The site considered here on the bacterial S4 domain-containing protein YaaA poses a problem of mixed chemistry. Aliphatic side chains lie among acidic, basic and amide groups across helix, strand and loop, so a binder must cover nonpolar surface while compensating polar groups for the water they lose.

Target sequence: MTKINTDYITLGQLLKIENIVGSGGEVKLIINSLDILVNGVKENRRGRKLYPNDLIEINGQKFTIEK

Starting antibody Fv: VH: QVQLVQSGAEVKKPGASVKVSCKASGYTSFYYKFNWMRQAPGQGLEWMGWILPFRGWTTYADKFQGRVTFTLDTSISTAYMELSRLRSDDTAVYYCARGENPKTNSLDYWGQGTLVTVSS VL: DVVMTQSPLSLPVTLGQPASISCRSSQSVLLSSGDLYLHWYLQKPGQSPQLLIYLASNRASGVPDRFSGSGSGTDFTLKISRVEAEDVGVYYCMQAYYVSRTFGQGTKLEIK

In silico complex, binder last:
């Protein structure tokens, strides 16, 4: 569960917040090597908006967004 | 050209563990997943999971969760699969495989396979 | 897990004749870009599997153009326009859309 204090975060921001990557530059390098599903739909765009109650699966690990 | 060379055949008793190695040669990087599959005699292919050298992330198929461990030794470009608490229905040829393009998740390069026989 | 269902499971074919193999997935493997995350492999007798077709329709390097793949969403077809002796083996589809990859049961192609 990932807490946010905004209306949404992007997928790239989630990767940084959860320490999957160390920087925005690293997101660009690795994102295509990750298996990412947002609400069961495959996603590889770092700008994808994630809202409260979205379910994100990254390489088999599950994350939810909570405000 | 990428080649994957696996360790030799193994004979194990029920309850033991086995560790299969998969050495990559040629071009490789830490952005390519090493996948593990198995094939029981006369049966189809079964995906077991993968390890990503980038940060050593692993995913295991539910069937193997708790019994299988994937590891890496990046200094010698070698991936390992260890399966514990072996039973007779774990008898199979075990394969490692790797993709050419991370975006496709295809398995472009396959090891030669390692026969693991589990018998009393 | 996504279930991949192949038909037929056994395919005897006369040399020089066409062959067709079907693969269906229990869930869509279509990415928003239009890419279909369905791959085909051939396992020749006594050998490791080899990639044949990736993303439903793209031939892997070295694969003859008598092999073609097509499909949409959940229904996929591999075609061989003229079967040759070297085409004998077991054909597998695999979905790679979801984190847990799954294979079809395999289709054994034999020359009759």
């Amino acid at each position: 569960m990932t807490k946010i204090n905004t209306d949404y975060i992007t997928l790239g921001q989630l990767l940084k917040i959860e320490n999957i990557v160390g920087s925005g530059g690293e997101v660009k390098l690795i994102i295509n090597s990750l298996d990412i599903l947002v609400n069961g739909v495959k996603e590889n765009r770092r700008g994808r908006k994630l809202y409260p109650n979205d379910l994100i699966e990254i390489n088999g690990q599950k994350f939810t967004i909570e405000k | 050209q990428v080649q994957l060379v696996q360790s030799g055949a193994e004979v194990k008793k029920p309850g033991a563990s086995v560790k299969v190695s998969c050495k990559a040669s040629g071009y490789t990087s830490f952005y390519y997943k090493f996948n593990w599959m198995r094939q029981a005699p006369g049966q189809g292919l079964e995906w077991m999971g993968w390890i990503l050298p980038f940060r050593g992330w692993t995913t295991y198929a539910d069937k193997f969760q708790g019994r299988v461990t994937f590891t890496l030794d990046t200094s010698i470009s070698t991936a390992y699969m260890e399966l514990s608490r072996l039973r007779s229905d774990d008898t199979a040829v075990y394969y490692c495989a790797r993709g050419e393009n991370p975006k496709t998740n295809s398995l472009d390069y396959w090891g030669q396979g390692t026969l693991v026989t589990v018998s009393s | 897990d996504v279930v991949m269902t192949q038909s037929p499971l056994s395919l005897p074919v006369t040399l020089g004749q066409p062959a067709s193999i079907s693969c269906r997935s229990s869930q869509s493997v279509l990415l928003s870009s239009g890419d279909l995350y369905l791959h085909w492999y051939l396992q020749k007798p006594g050998q490791s599997p080899q990639l044949l077709i990736y993303l439903a329709s793209n031939r892997a390097s070295g694969v003859p153009d008598r092999f073609s793949g097509s499909g949409s969403g959940t229904d996929f077809t591999l075609k061989i326009s003229r079967v040759e002796a070297e085409d004998v083996g077991v054909y597998y589809c695999m979905q790679a859309y979801y984190v847990s990859r799954t294979f079809g049961q395999g289709t054994k192609l034999e020359i009759k």

Numbering is sequential along each chain. Binder residues are marked heavy or light, and unmarked residues belong to the target. All structures are modelled, and each effect on binding is a computed judgment of the interface rather than a measurement.

## Step 1: heavy p.Lys103Tyr

Should heavy p.Lys103Tyr be adopted, the target is predicted to be held more tightly. This CDR-H3 residue rests against Asn32 both before and after the change. A flat ring may cover the asparagine better than a flexible, charged chain does. The change is carried forward.

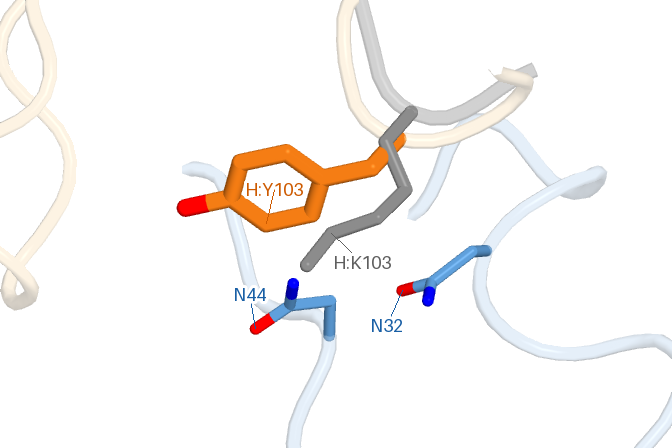
Heavy p.Lys103Tyr near Asn32 and Asn44, with the old side chain gray, the new one orange and target residues blue. Dashes in these pictures mark polar contacts in a single prediction; the discussion ignores those that don't recur across predictions.

## Step 2: light p.Val99Asp

For light p.Val99Asp, the computed verdict is strong destabilization of binding. In the running best, this CDR-L3 valine lies against Glu57 and Gly60, whereas aspartate only grazes Asp35 and Gly60. A carboxylate probably suffers repulsion in these acidic surroundings, besides giving up nonpolar contact. Valine is retained.

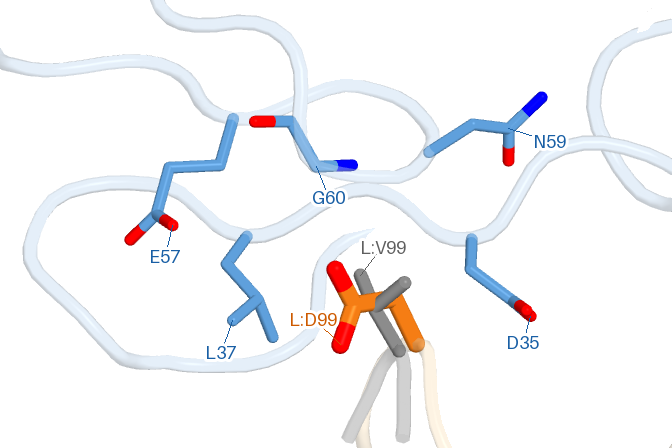
Light p.Val99Asp with Asp35, Glu57 and Gly60.

## Step 3: light p.Ala96Tyr

Were the binder to take on light p.Ala96Tyr, the expected result would be a large loss of binding. Either side chain at this CDR-L3 position makes only marginal contact with Lys42. Heavy Asn105 gains a hydrogen bond to the Asn32 backbone, but heavy Pro102 loses its packing with Ser33, as does light Val99 with Glu57 and Gly60. The added bulk seems to unsettle neighbouring loops, and alanine stays.

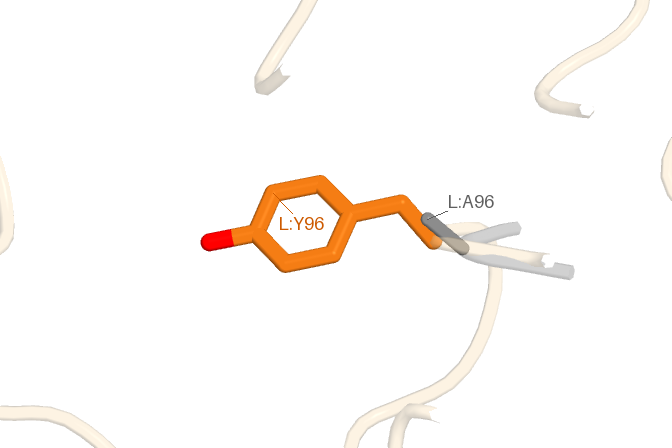
Close-up of light p.Ala96Tyr.

## Step 4: light p.Tyr97Leu

With light p.Tyr97Leu in place, the modelled binder falls far short of the running best. The CDR-L3 tyrosine covers Val41 and Lys42 and hydrogen-bonds to the Lys42 backbone. The leucine variant cannot be placed reliably on the target, so its contacts are unknown, but a branched chain may be a poor substitute for a ring. Tyrosine is kept.

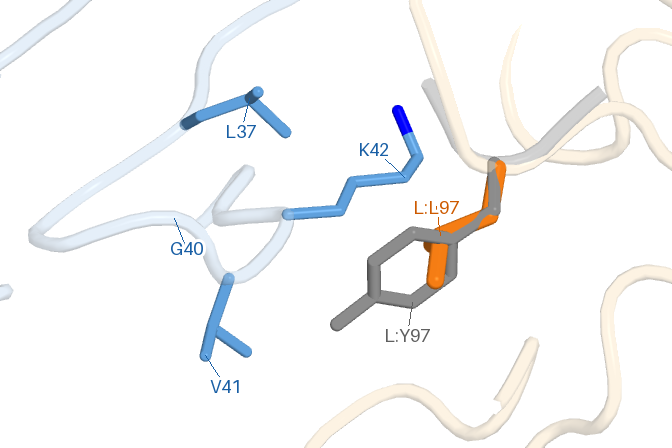
Light p.Tyr97Leu with Leu37, Val41 and Lys42.

## Step 5: heavy p.Lys33Thr

Should heavy p.Lys33Thr be adopted, the target is expected to be held far more weakly. The CDR-H1 lysine forms a salt bridge with Asp35 and a hydrogen bond to the Ser33 backbone. No dependable binding geometry emerges with threonine, which is neutral and presumably too short to reach these partners. Lysine stays.

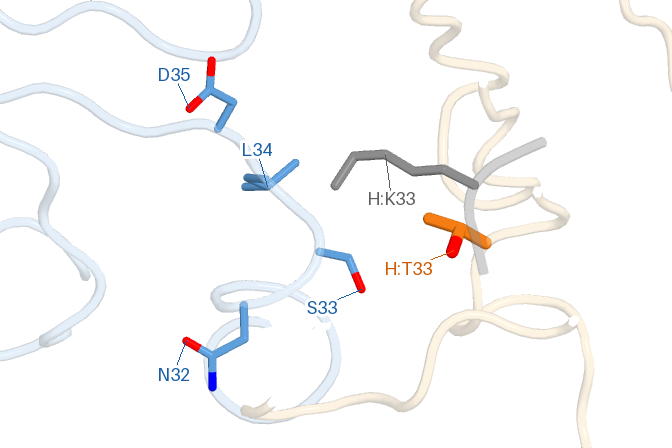
Heavy p.Lys33Thr with target Ser33 and Asp35.

## Step 6: light p.Tyr37Phe

The change light p.Tyr37Phe is computed to be roughly neutral for binding. Both rings sit against Lys42 from CDR-L1, suggesting that the hydroxyl adds little. Packing of heavy Pro102 with Asn32 and of light Val99 with Glu57 lapses without evident cost. The running best keeps its tyrosine.

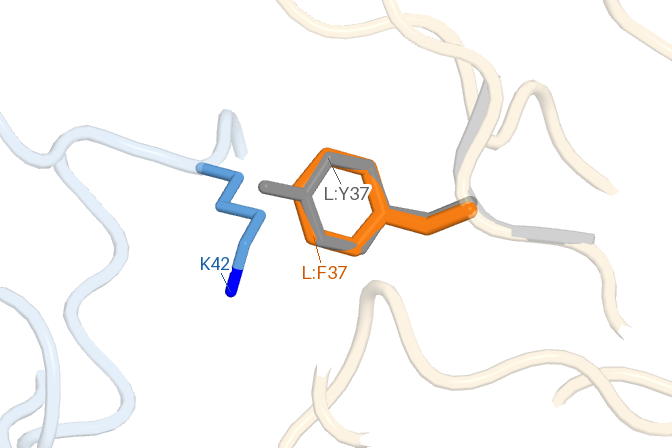
Light p.Tyr37Phe beside Lys42.

## Step 7: heavy p.Lys33Pro

Were the binder to take on heavy p.Lys33Pro, the predicted result would be a severe loss of binding. Proline lacks the ammonium group that engages Asp35 and the Ser33 backbone, and it may also strain the local backbone. The modelled complex is too uncertain to show new contacts. The change is set aside.

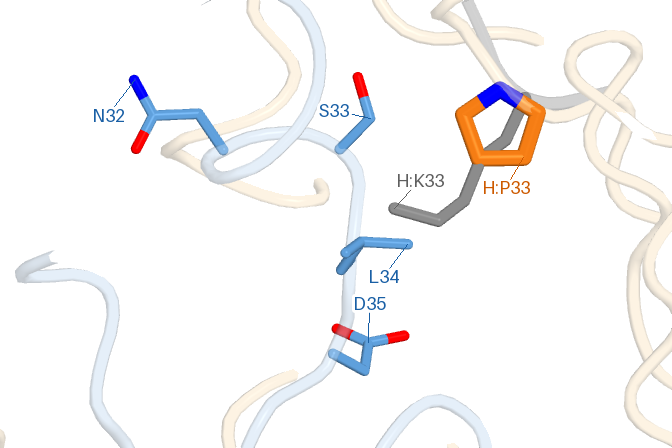
Heavy p.Lys33Pro with target residues Asn32 through Asp35.

## Step 8: light p.Tyr97Arg

With light p.Tyr97Arg in place, the binder is predicted to trail the running best by a wide margin. No trustworthy arrangement is obtained, so any explanation is tentative. Arginine removes the ring that covers Val41 and Lys42 and would bring positive charge close to that lysine. Tyrosine remains.

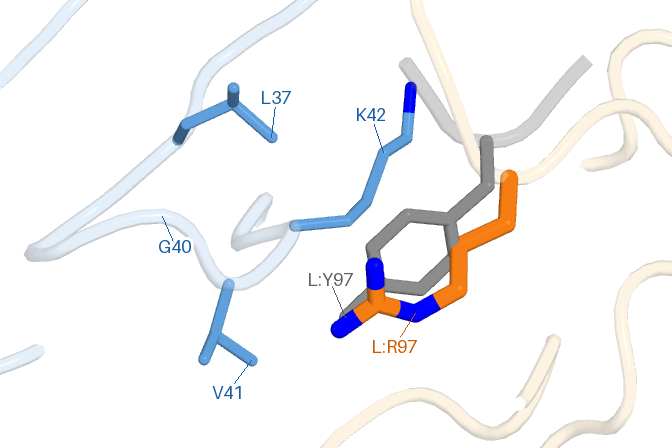
Light p.Tyr97Arg with Gly40, Val41 and Lys42.

## Step 9: light p.Tyr97Gln

Should light p.Tyr97Gln be adopted, the predicted hold on the target will be much weaker. Glutamine still meets Lys42 but loses the hydrogen bond to its backbone and the contact with Val41. Heavy Tyr103 newly reaches Asn44, which does not compensate. A narrow polar chain probably cannot supply the ring's packing surface, and tyrosine is retained.

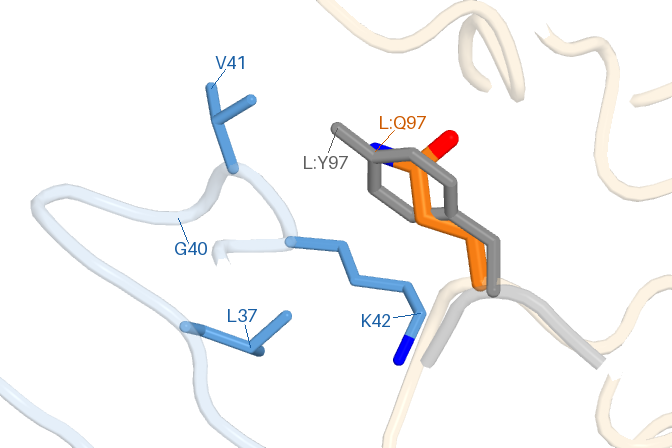
Light p.Tyr97Gln with Leu37, Val41 and Lys42.

## Step 10: heavy p.Phe54Tyr

For heavy p.Phe54Tyr, the computed verdict is stabilization of binding. The CDR-H2 ring keeps its contacts with Glu26 and Ile30, adds Val21, and now hydrogen-bonds to Glu26 and the Gly22 backbone. Heavy Trp50 also comes against Asp35. The hydroxyl appears to find polar partners at the edge of a surface that the ring already fits. The change joins the running best.

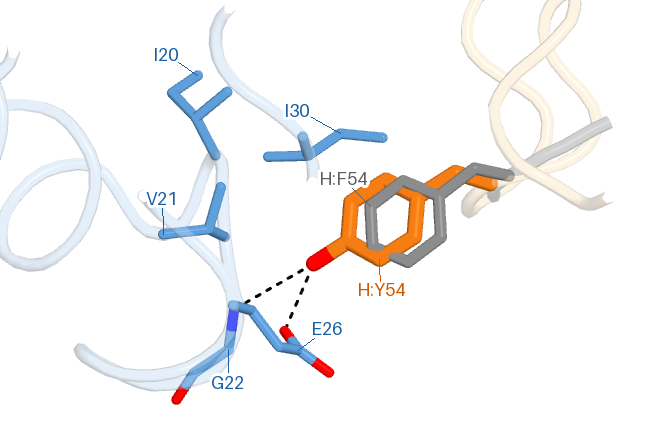
Heavy p.Phe54Tyr with Val21, Gly22, Glu26 and Ile30.

## Step 11: heavy p.Arg55Thr

Were the binder to take on heavy p.Arg55Thr, predicted binding would drop sharply. The CDR-H2 arginine hydrogen-bonds to the Asn19 backbone, whereas the shorter threonine makes no persistent contact. Heavy Trp57 gains Ile58, Asn59 and Gln61 as partners, but heavy Tyr54 loses its Gly22 bond and Glu26 packing, and light Tyr98 leaves Leu37. Arginine's reach may keep this edge of the interface aligned, and it stays.

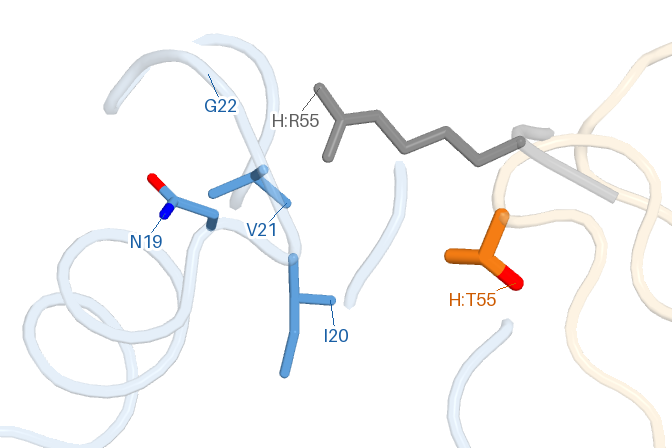
Heavy p.Arg55Thr with Asn19 through Gly22.

## Step 12: light p.Leu31Ser

With light p.Leu31Ser in place, the modelled binder appears to outbind the running best. Both CDR-L1 side chains contact Lys42. Elsewhere, heavy Asn105 gains a hydrogen bond to Asp35, heavy Trp57 meets Asn59 and heavy Tyr103 meets Asn44. In exchange, heavy Trp50 leaves Asp35, and heavy Tyr54 and heavy Thr59 lose their bonds to the Gly22 and Asn59 backbones, respectively. A small polar residue may let the binder settle differently, although these mixed shifts give no clear explanation. Serine is carried forward.

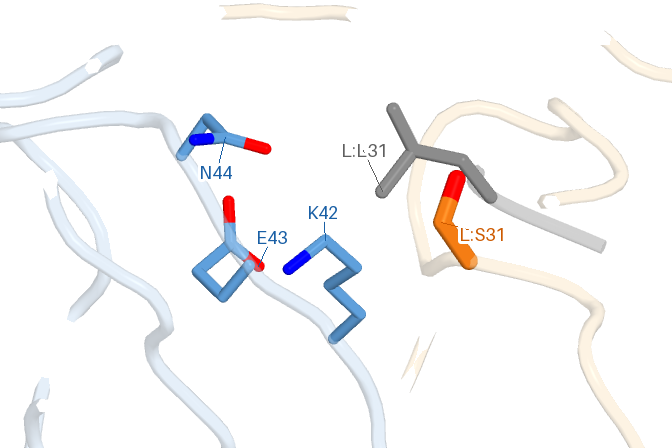
Light p.Leu31Ser with Lys42, Glu43 and Asn44.

## Step 13: heavy p.Lys33His

Should heavy p.Lys33His be adopted, the target is predicted to be held much more loosely. Histidine preserves the hydrogen bond to the Ser33 backbone, and heavy Tyr54 regains its Gly22 bond, but the Asp35 salt bridge disappears. Since histidine is shorter and mostly uncharged at neutral pH, this points to charge pairing as lysine's main contribution. Lysine is kept.

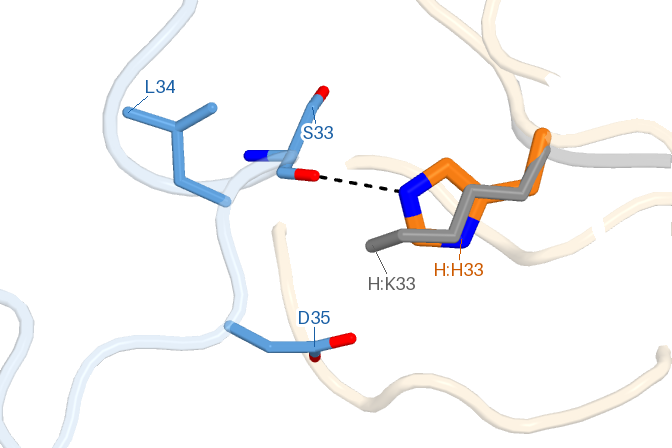
Heavy p.Lys33His with target Ser33, Leu34 and Asp35.

## Step 14: light p.Tyr97Phe

For light p.Tyr97Phe, the computed effect on binding is about neutral. Phenylalanine maintains contact with Leu37, Val41 and Lys42 while giving up hydrogen bonds to the Gly40 and Lys42 backbones. Taken with the leucine, arginine and glutamine variants, this suggests that the ring matters much more than its hydroxyl. The running best is unchanged.

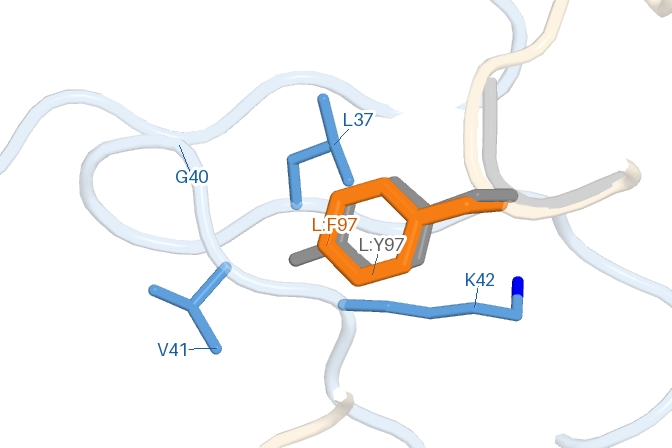
Light p.Tyr97Phe with Leu37, Gly40, Val41 and Lys42.

## Step 15: heavy p.Pro102Tyr

Were the binder to take on heavy p.Pro102Tyr, a large loss of binding would be expected. The CDR-H3 proline fits against Ser33, whereas tyrosine merely brushes Asn32, and heavy Leu52 also parts from Ser33. A compact, rigid residue probably helps the loop lie close to the target helix. Proline stays.

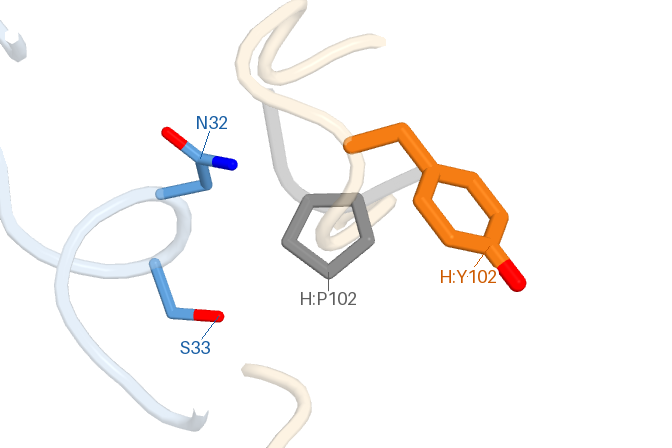
Heavy p.Pro102Tyr with Asn32 and Ser33.

## Step 16: heavy p.Lys33Pro

With heavy p.Lys33Pro in place, now alongside heavy Tyr54 and light Ser31, the binder is again predicted to bind far less well than the running best. Proline forms no lasting contact to replace the Ser33 hydrogen bond and Asp35 salt bridge, and heavy Trp57 loses Asn59. Improvements elsewhere apparently do not make the lysine dispensable, and it is retained.

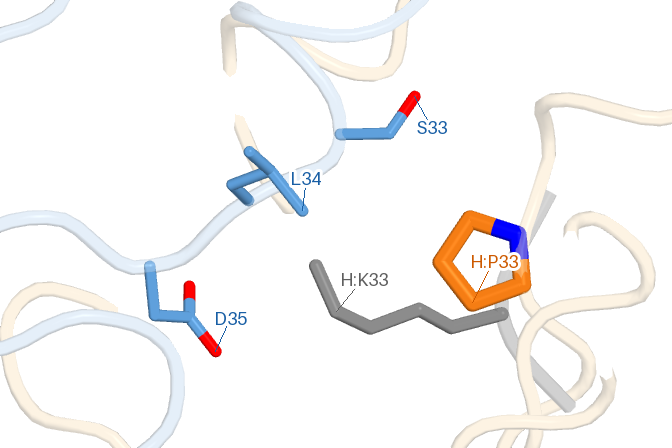
Heavy p.Lys33Pro with target Ser33, Leu34 and Asp35.

## Resulting design and site preferences

The best design of the series combines heavy p.Lys103Tyr, heavy p.Phe54Tyr and light p.Leu31Ser. Its interface is modelled with confidence, and its predicted binding is far better than that of the start.

Final sequence: VH: QVQLVQSGAEVKKPGASVKVSCKASGYTSFYYKFNWMRQAPGQGLEWMGWILPYRGWTTYADKFQGRVTFTLDTSISTAYMELSRLRSDDTAVYYCARGENPYTNSLDYWGQGTLVTVSS VL: DVVMTQSPLSLPVTLGQPASISCRSSQSVLSSSGDLYLHWYLQKPGQSPQLLIYLASNRASGVPDRFSGSGSGTDFTLKISRVEAEDVGVYYCMQAYYVSRTFGQGTKLEIK

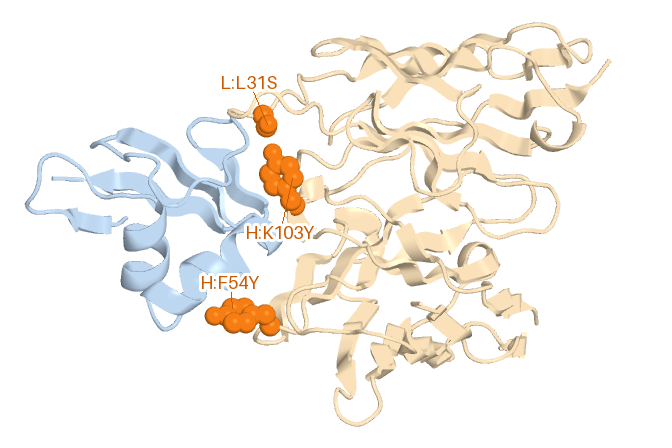
The whole final complex, with the target pale blue, the binder pale orange and side chains that differ from the start as orange spheres.

The predictions favor lysine at heavy 33 to pair with Asp35, and tyrosine or phenylalanine at light 97 to cover Leu37, Val41 and Lys42. Heavy Asn105 and light Arg101 also engage Asp35, although neither is varied here. Around this core, the models prefer arginine at heavy 55 to reach the target backbone, tyrosine at heavy 54 against Glu26 and Ile30, tyrosine at heavy 103 against Asn32, and serine over leucine at light 31. Either tested ring serves at light 37. The predictions argue against shortening heavy Lys33 or heavy Arg55 to neutral residues, removing the ring at light 97, putting an acid at light 99, or replacing compact light Ala96 or heavy Pro102 with a bulky aromatic.